Engineer: How does a nanobody hold a surface that mixes nonpolar side chains with acids and bases? The target is 5-formyltetrahydrofolate cyclo-ligase from Bacillota.

Target: MDKFEARRAARAAQSKMSERERKQADEAISAYVLALAECVEGAVCLYSPLEDEADVSAATRELIAAGRKVFLPVMREGGIKLVQVGARSRFKSGAYGILEPQGEEVAPRDADIALCITPLVAFTSRGGRVGRGKGCYDAFFAQCPCLRAGAAYACRYVRGVRLEAHDVPLDAVITQNGILKAEEIE

Starting nanobody, numbered sequentially: QVQLVETGGGLVQTGGSLRLSCKASGRTSRILMMGWFRQAPGKERDFVAKILGFKNITTYADSVKGRFTISRDNASNMVYLLMNNLKPEDTAVYYCAAKANPSGLLSRLDGFNYWGQGTQVTVSS

Here is the predicted structure of the unmutated complex.
């Protein structure tokens, strides 16, 4: 199955989730994000969720409250830049309708990221990730040697997706069912 | 659901070396992190070192940096602590610990769910 087919299949599967199921899944995913963040020291990069993405905002708030360095991405012509966020951070609507934090923008390699939580459209065997098709996170990971974890609802798993050589695999995928080590995803 | 058994403790002279081993059994696929803690007589249990279960990311207490090395062998479900240049203040019971996928978030931030029974390390002057 190619990436286009995988995105379609994953979106169709998520459309069957109720609002209650999504809310419960979001809470569990944030809990597991926090558990993984506790395993590593250093700055954490998360994301501002779109409507159809796992909502990790609770994890973002909890990490900030615990005094952890937290970055969120902003989209620019040269690729992803990062803005450190805190409890008083202000946001504006940005590219693709994503709320983007206002503040000093830094290159990924300068932020010393230890853990990146990336959104997924789909995921497949051995931590293969399928994004929205812009290549932004592949370019980001090339600049930033960090622990790479995807966050997604479990139904976003798609079997047998063909990936390309430049696709950077994840180390883990976090769903409402737990933290899945990439090497154990079939 | 995870059991941990430490081995390799003993008596060693100041400046000597010792390697501790920890065998994990049970539902080991759920293990996110493994680590070593130690407790000297009359003291609180102190963090020594930890290693992520699926990537070689390690953290050490300042008091052991440069002297101790944590490592893992996932095929055998083993974690090791190589202790070099031992000092009398390293004398303690050493515990292996594991952090597994939590079933609930947030009642604890320390994260280590499973503990071994400990192995004694005594460093003589």
């Amino acid at each position: 199955m190619d990436k286009f087919e995988a995105r379609r299949a994953a979106r169709a599967a998520q459309s069957k989730m109720s609002e209650r199921e999504r809310k419960q899944a979001d809470e569990a995913i944030s809990a597991y994000v926090l558990a993984l963040a506790e395993c590593v020291e250093g700055a954490v990069c998360l994301y501002s969720p779109l409507e159809d993405e796992a909502d990790v905002s609770a994890a973002t708030r909890e990490l900030i409250a615990a005094g952890r360095k937290v970055f969120l991405p902003v989209m620019r012509e040269g690729g992803i830049k990062l803005v450190q966020v805190g409890a008083r951070s202000r946001f504006k609507s940005g590219a693709y309708g994503i709320l983007e934090p206002q503040g000093e923008e830094v290159a990924p390699r300068d932020a010393d990221i230890a853990l990146c939580i990336t959104p997924l459209v789909a995921f497949t065997s051995r931590g293969g990730r399928v994004g929205r098709g812009k290549g932004c996170y592949d370019a980001f990971f090339a600049q930033c040697p960090c622990l790479r974890a995807g966050a997604a609802y479990a139904c976003r798993y798609v079997r047998g997706v063909r990936l390309e050589a430049h696709d950077v695999p994840l180390d883990a995928v976090i769903t409402q069912n737990g933290i899945l080590k990439a090497e154990e995803i079939e | 659901q995870v059991q941990l058994v430490e081995t390799g403790g003993g008596l060693v002279q100041t400046g000597g070396s010792l390697r501790l081993s920890c065998k994990a059994s049970g539902r080991t696929s759920r293990i996110l992190m493994m680590g070593w803690f130690r407790q000297a007589p009359g003291k609180e249990r102190d963090f020594v070192a930890k290693i992520l279960g699926f990537k070689n990311i390690t953290t050490y207490a300042d008091s052991v940096k440069g002297r101790f090395t944590i490592s893992r062998d996932n095929a055998s479900n083993m974690v090791y602590l190589l202790m070099n240049n031992l000092k009398p203040e390293d004398t303690a019971v050493y515990y292996c610990a594991a952090k597994a996928n939590p079933s609930g978030l947030l009642s604890r931030l320390d994260g280590f769910n499973y503990w071994g029974q400990g192995t004694q390390v005594t460093v003589s002057s």

Analyst: It has to cover the nonpolar parts while leaving charged groups a partner or access to water. All structures and binding outcomes here are computed, not measured.

Engineer: Does N101W, in the binder's CDR3, improve predicted affinity?

Analyst: No, it is far poorer. N101 lies against target I179 and hydrogen-bonds to its backbone. Tryptophan gives no reliable pose, so crowding is only a guess.

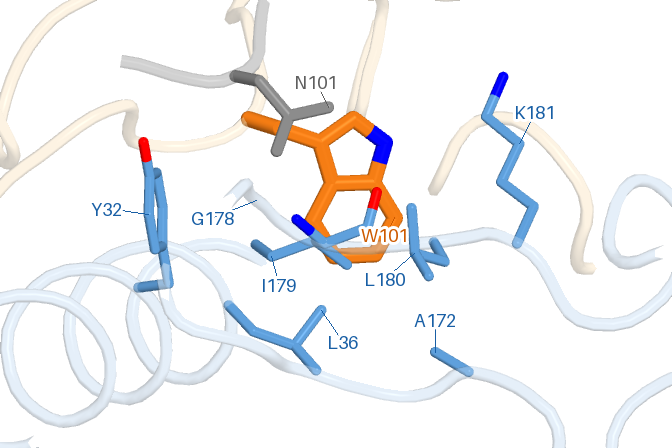
N101W overlaid on the earlier pose near target Y32 and I179, with the old side chain gray, the new orange and the target blue. These views use one predicted model apiece and draw its polar contacts as dashes; a bond that most other predictions lack is treated as absent in the text.

Engineer: Which way does L52Y/N101M/D110H shift affinity?

Analyst: Downward, by prediction. In the starting design, CDR2's L52 rests on target C39 and L147, while N101 and the backbone of D110 hydrogen-bond to target I179 and E38. The variant has no dependable pose, and no single substitution can be blamed.

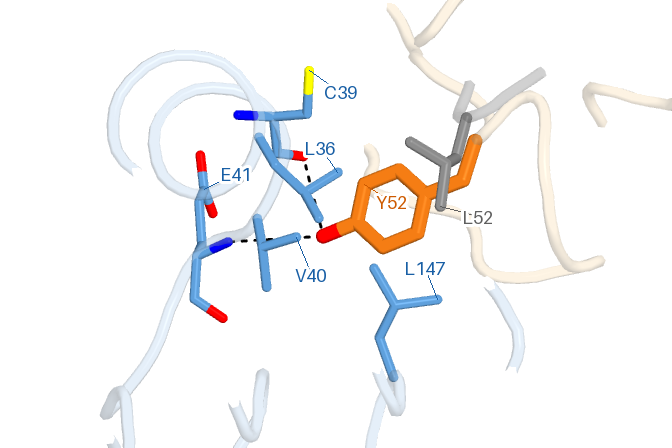
L52Y near target C39 and L147.

Engineer: Could N101D/S103L, both in CDR3, cost some grip?

Analyst: No, the modelled grip tightens, making this the working design. D101 trades the bond to target I179 for one to target Y32, whose hydroxyl suits a carboxylate. S103 only grazed that tyrosine, and L103 has no lasting contact. Binder L109 also settles onto target Y32 and A35 as P102 leaves A35. The pair shares the credit.

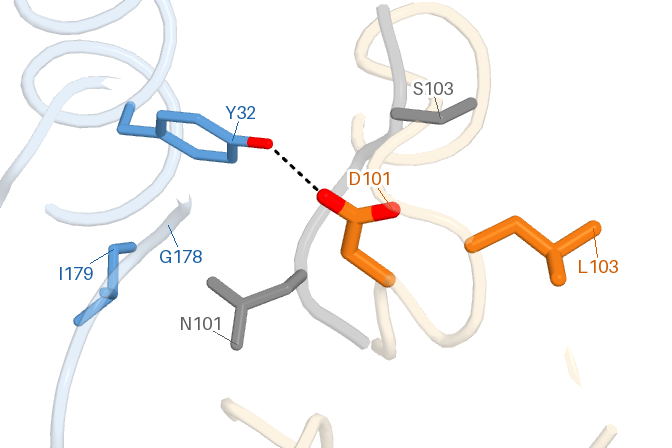
N101D/S103L with target Y32 and I179.

Engineer: How does K99H/D110R, also in CDR3, fare?

Analyst: Worse, in the prediction. H99 keeps lysine's contact with target C39 but loses its salt bridge to target E38. D110 only brushed E38, whereas R110 pairs with target E62, apparently not enough to compensate.

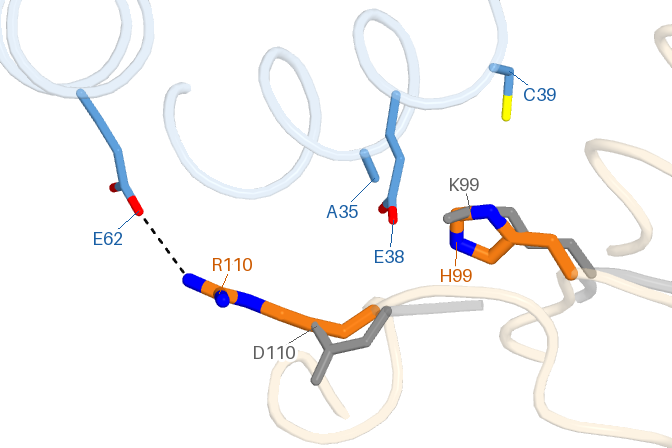
K99H/D110R with target E38, C39 and E62.

Engineer: What affinity change is expected for L106I?

Analyst: None to speak of, so leucine stays. This CDR3 leucine rests on target A31 and Y32, while isoleucine makes no stable contact, suggesting that packing contributes little.

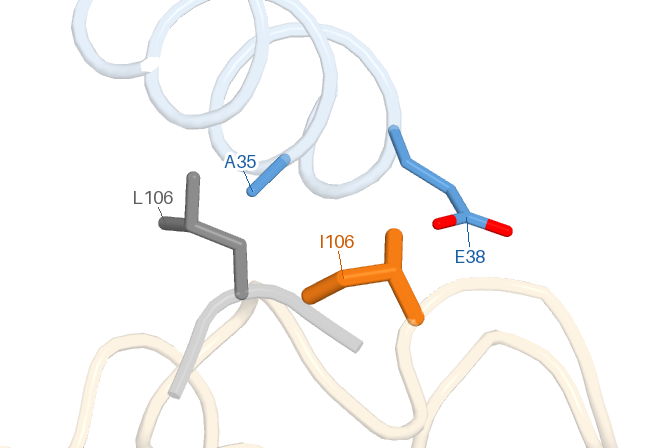
L106I near target A35 and E38, with the old binder overlaid on the new pose.

Engineer: Does K99H alone beat the working design?

Analyst: No, predicted affinity is far poorer. The contact with target C39 survives, but histidine, shorter and mostly neutral, loses the bridge to target E38. Binder I57 also leaves target V40. The milder loss with D110R suggests arginine offsets some damage.

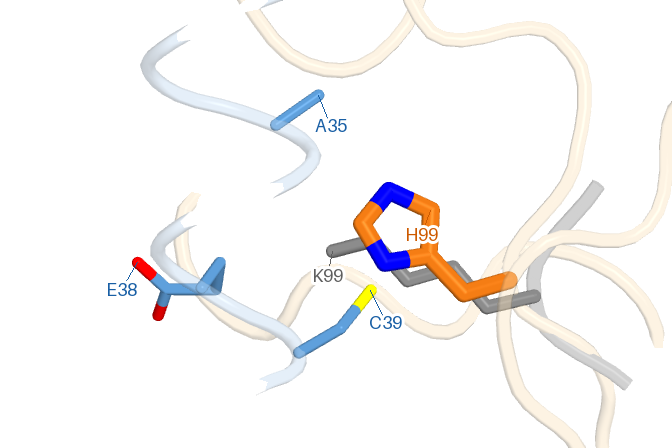
K99H with target E38 and C39.

Engineer: Predict the direction for G104E in CDR3.

Analyst: Neither; affinity is likely unchanged, and glycine stays. Its backbone hydrogen-bonds to target Y32, while glutamate holds nothing consistently. Binder S29 also loses its bond to target K181, and some CDR3 packing goes. The contacts don't explain why this costs so little.

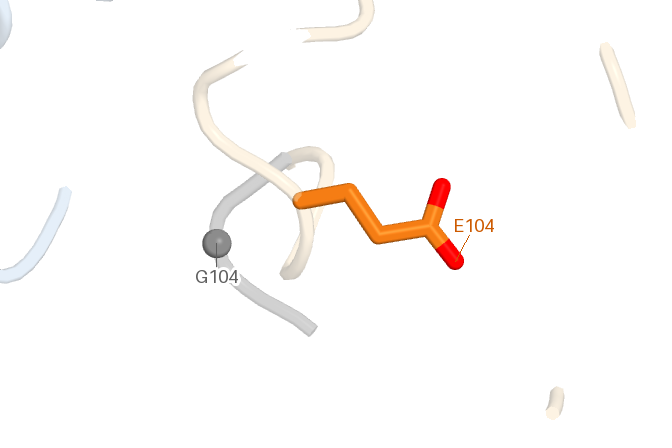
G104E, with the old binder overlaid on the new pose and no target residue close enough to draw.

Engineer: Could L32P in CDR1 weaken the hold?

Analyst: Yes, the predicted hold loosens greatly. Binder L32 covers target C39 and I179, and proline yields no trustworthy pose. Its ring may distort a loop whose backbone binds target K181.

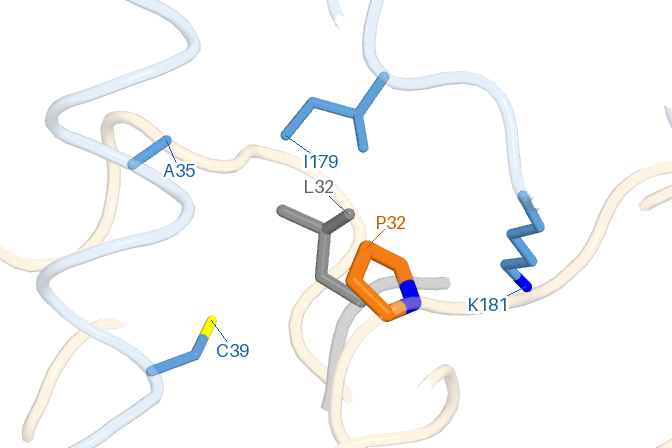
L32P overlaid on the earlier pose near target C39, I179 and K181.

Engineer: How does L32I compare at the same position?

Analyst: It is predicted to fare better and is carried forward. Isoleucine covers the same target residues, C39 and I179, and binder G111 gains a backbone hydrogen bond to target E38. The earlier branching of its side chain may fit this nonpolar patch more snugly.

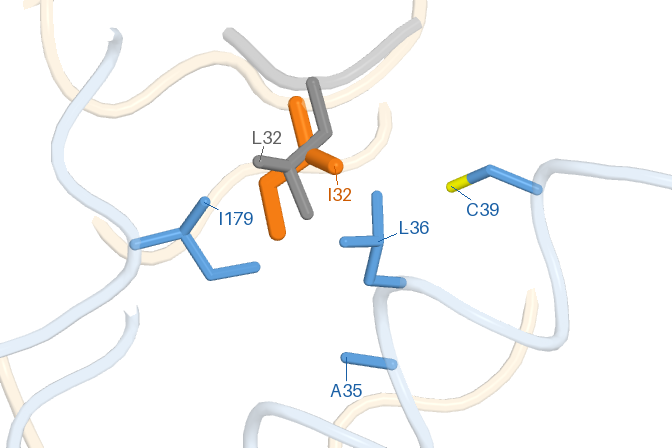
L32I with target C39 and I179.

Engineer: What is expected from G53S in CDR2?

Analyst: An increase in predicted affinity, so serine joins the working design. Glycine scarcely reaches target K181, whereas serine hydrogen-bonds to it. A small hydroxyl plausibly supplies a partner without disturbing the loop.

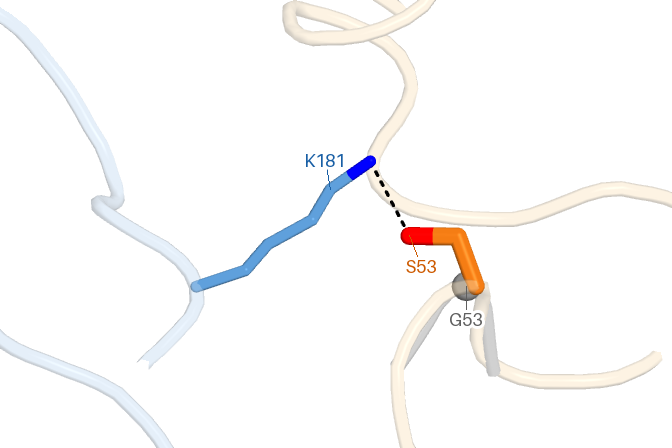
G53S with target K181.

Engineer: Does M33N/L106I/D110R give better affinity?

Analyst: Yes, by prediction, and all three are kept. In CDR1, N33 touches target C39 as methionine did. Position 106 has no persistent contact before or after. D110 sat near the like charge of target E38, while R110 lightly touches target E38 and E62. Binder K50 gains a hydrogen bond to target E38's backbone and a salt bridge to target E41, though I57 leaves target V40. Relieved repulsion is plausible, but not isolated here.

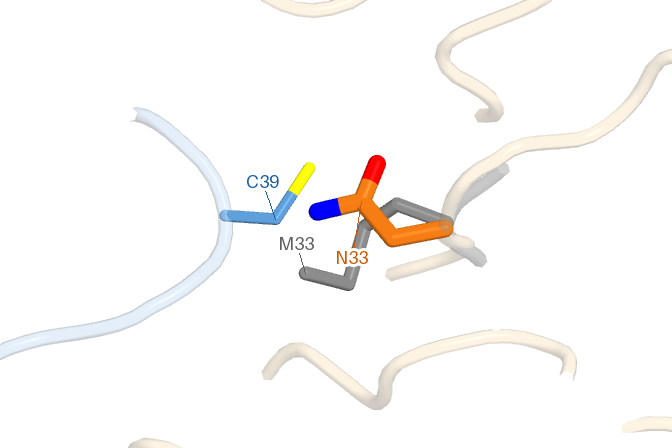
M33N with target C39.

Engineer: Which way does S107R in CDR3 move affinity?

Analyst: Sharply downward, in the prediction. Serine just skims target A31, and arginine leaves no credible pose. A long, charged side chain may not fit against that helix.

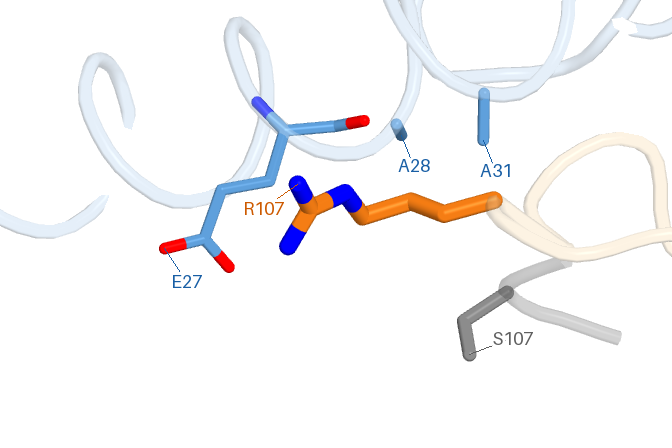
S107R overlaid on the earlier pose near target E27, A28 and A31.

Engineer: Could I32F/S53Q/L109H cost some grip?

Analyst: Yes, the computed grip is far looser. Binder F32 adds target Y32 and A35 to isoleucine's contact with I179. But Q53 loses serine's bond to target K181, and H109 gives up leucine's packing on target A35, merely grazing E38. Binder S29 and K50 lose hydrogen bonds too, although K55 gains one. Larger residues may displace the loops, but their effects can't be separated.

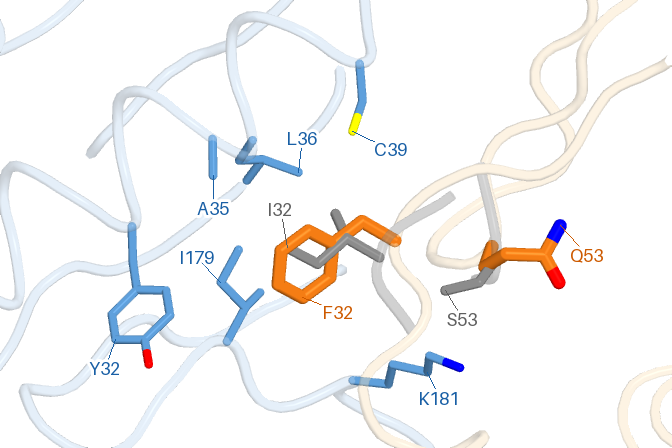
I32F/S53Q with target Y32, A35, I179 and K181.

Engineer: How does N33H in CDR1 fare?

Analyst: It is predicted to fare worse. Both side chains touch target C39, and the variant even adds a bond from binder K99 to target A35's backbone and packing of I106 on target Y32. The contacts don't account for the decline.

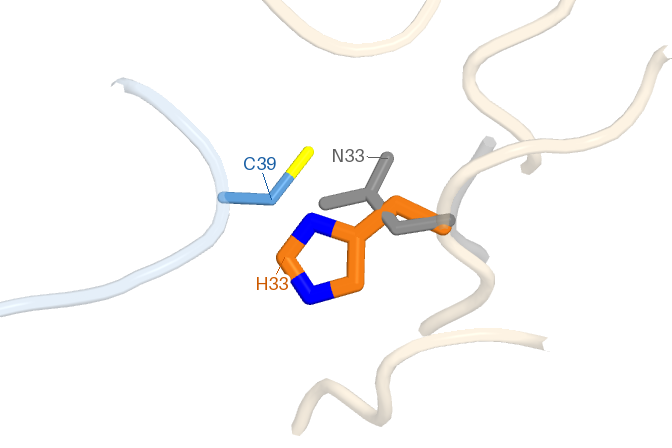
N33H with target C39.

Engineer: What change is expected for K55I in CDR2?

Analyst: A large decrease in predicted affinity. Lysine lies along target L147 and salt-bridges to target D171, despite the positive target R148 nearby. Isoleucine hardly reaches L147 or D171, and binder R30 and K50 lose polar links to target Y32 and E41. Both lysine's length and its charge seem useful.

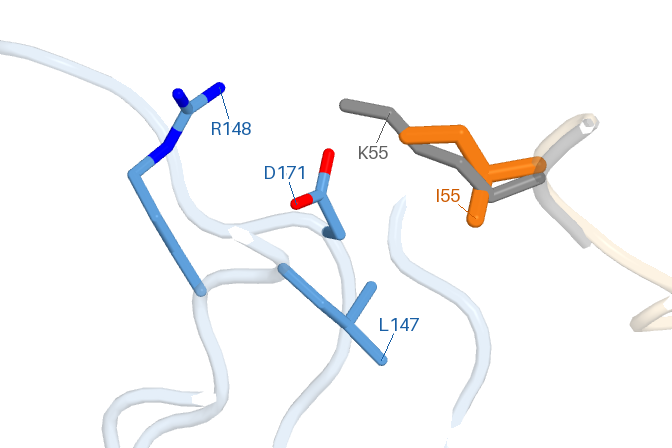
K55I with target L147, R148 and D171.

Engineer: Does L52M in CDR2 improve affinity?

Analyst: No, predicted affinity is far poorer. Methionine still touches target C39 and L147, and CDR3 gains some packing. However, binder R30 loses its bond to target Y32, and R108 its bridge to target E62. Leucine's branched shape may seat the whole binder better.

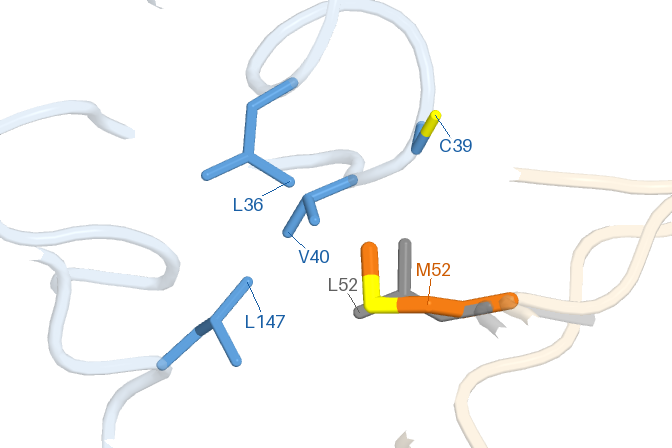
L52M with target C39 and L147.

Engineer: Which design comes out best overall?

Analyst: The one carrying L32I/M33N/G53S/N101D/S103L/L106I/D110R, predicted to bind far better than the start, with a confidently modelled interface.

Final sequence: QVQLVETGGGLVQTGGSLRLSCKASGRTSRIINMGWFRQAPGKERDFVAKILSFKNITTYADSVKGRFTISRDNASNMVYLLMNNLKPEDTAVYYCAAKADPLGLISRLRGFNYWGQGTQVTVSS

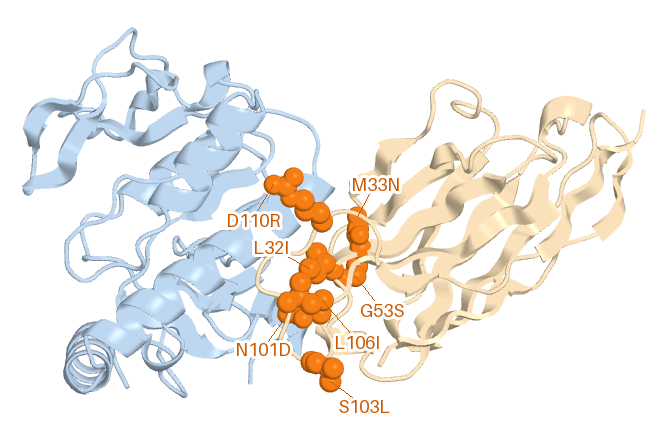
The final complex, with the target pale blue, the binder pale orange and changed side chains as orange spheres.

Engineer: So what does this target want from a binder?

Analyst: The predictions favor a nonpolar center, with binder I32 on target I179, L52 on target C39 and L147, and F54 reaching target L36, A172 and I179. Branched aliphatic side chains suit positions 32 and 52.

Around that center, they favor positive charges facing the target's acids: binder K99 with E38, K55 with D171, K50 with E41 and R108 with E62. Target K181 takes hydrogen bonds from the CDR1 backbone and a small hydroxyl at binder position 53. Aspartate at 101, facing target Y32, and arginine at 110 also appear favorable, though each arrived with other substitutions.

The predictions argue against giving up the lysines at 55 and 99, and against proline at 32, histidine at 33, methionine at 52, tryptophan at 101 and arginine at 107.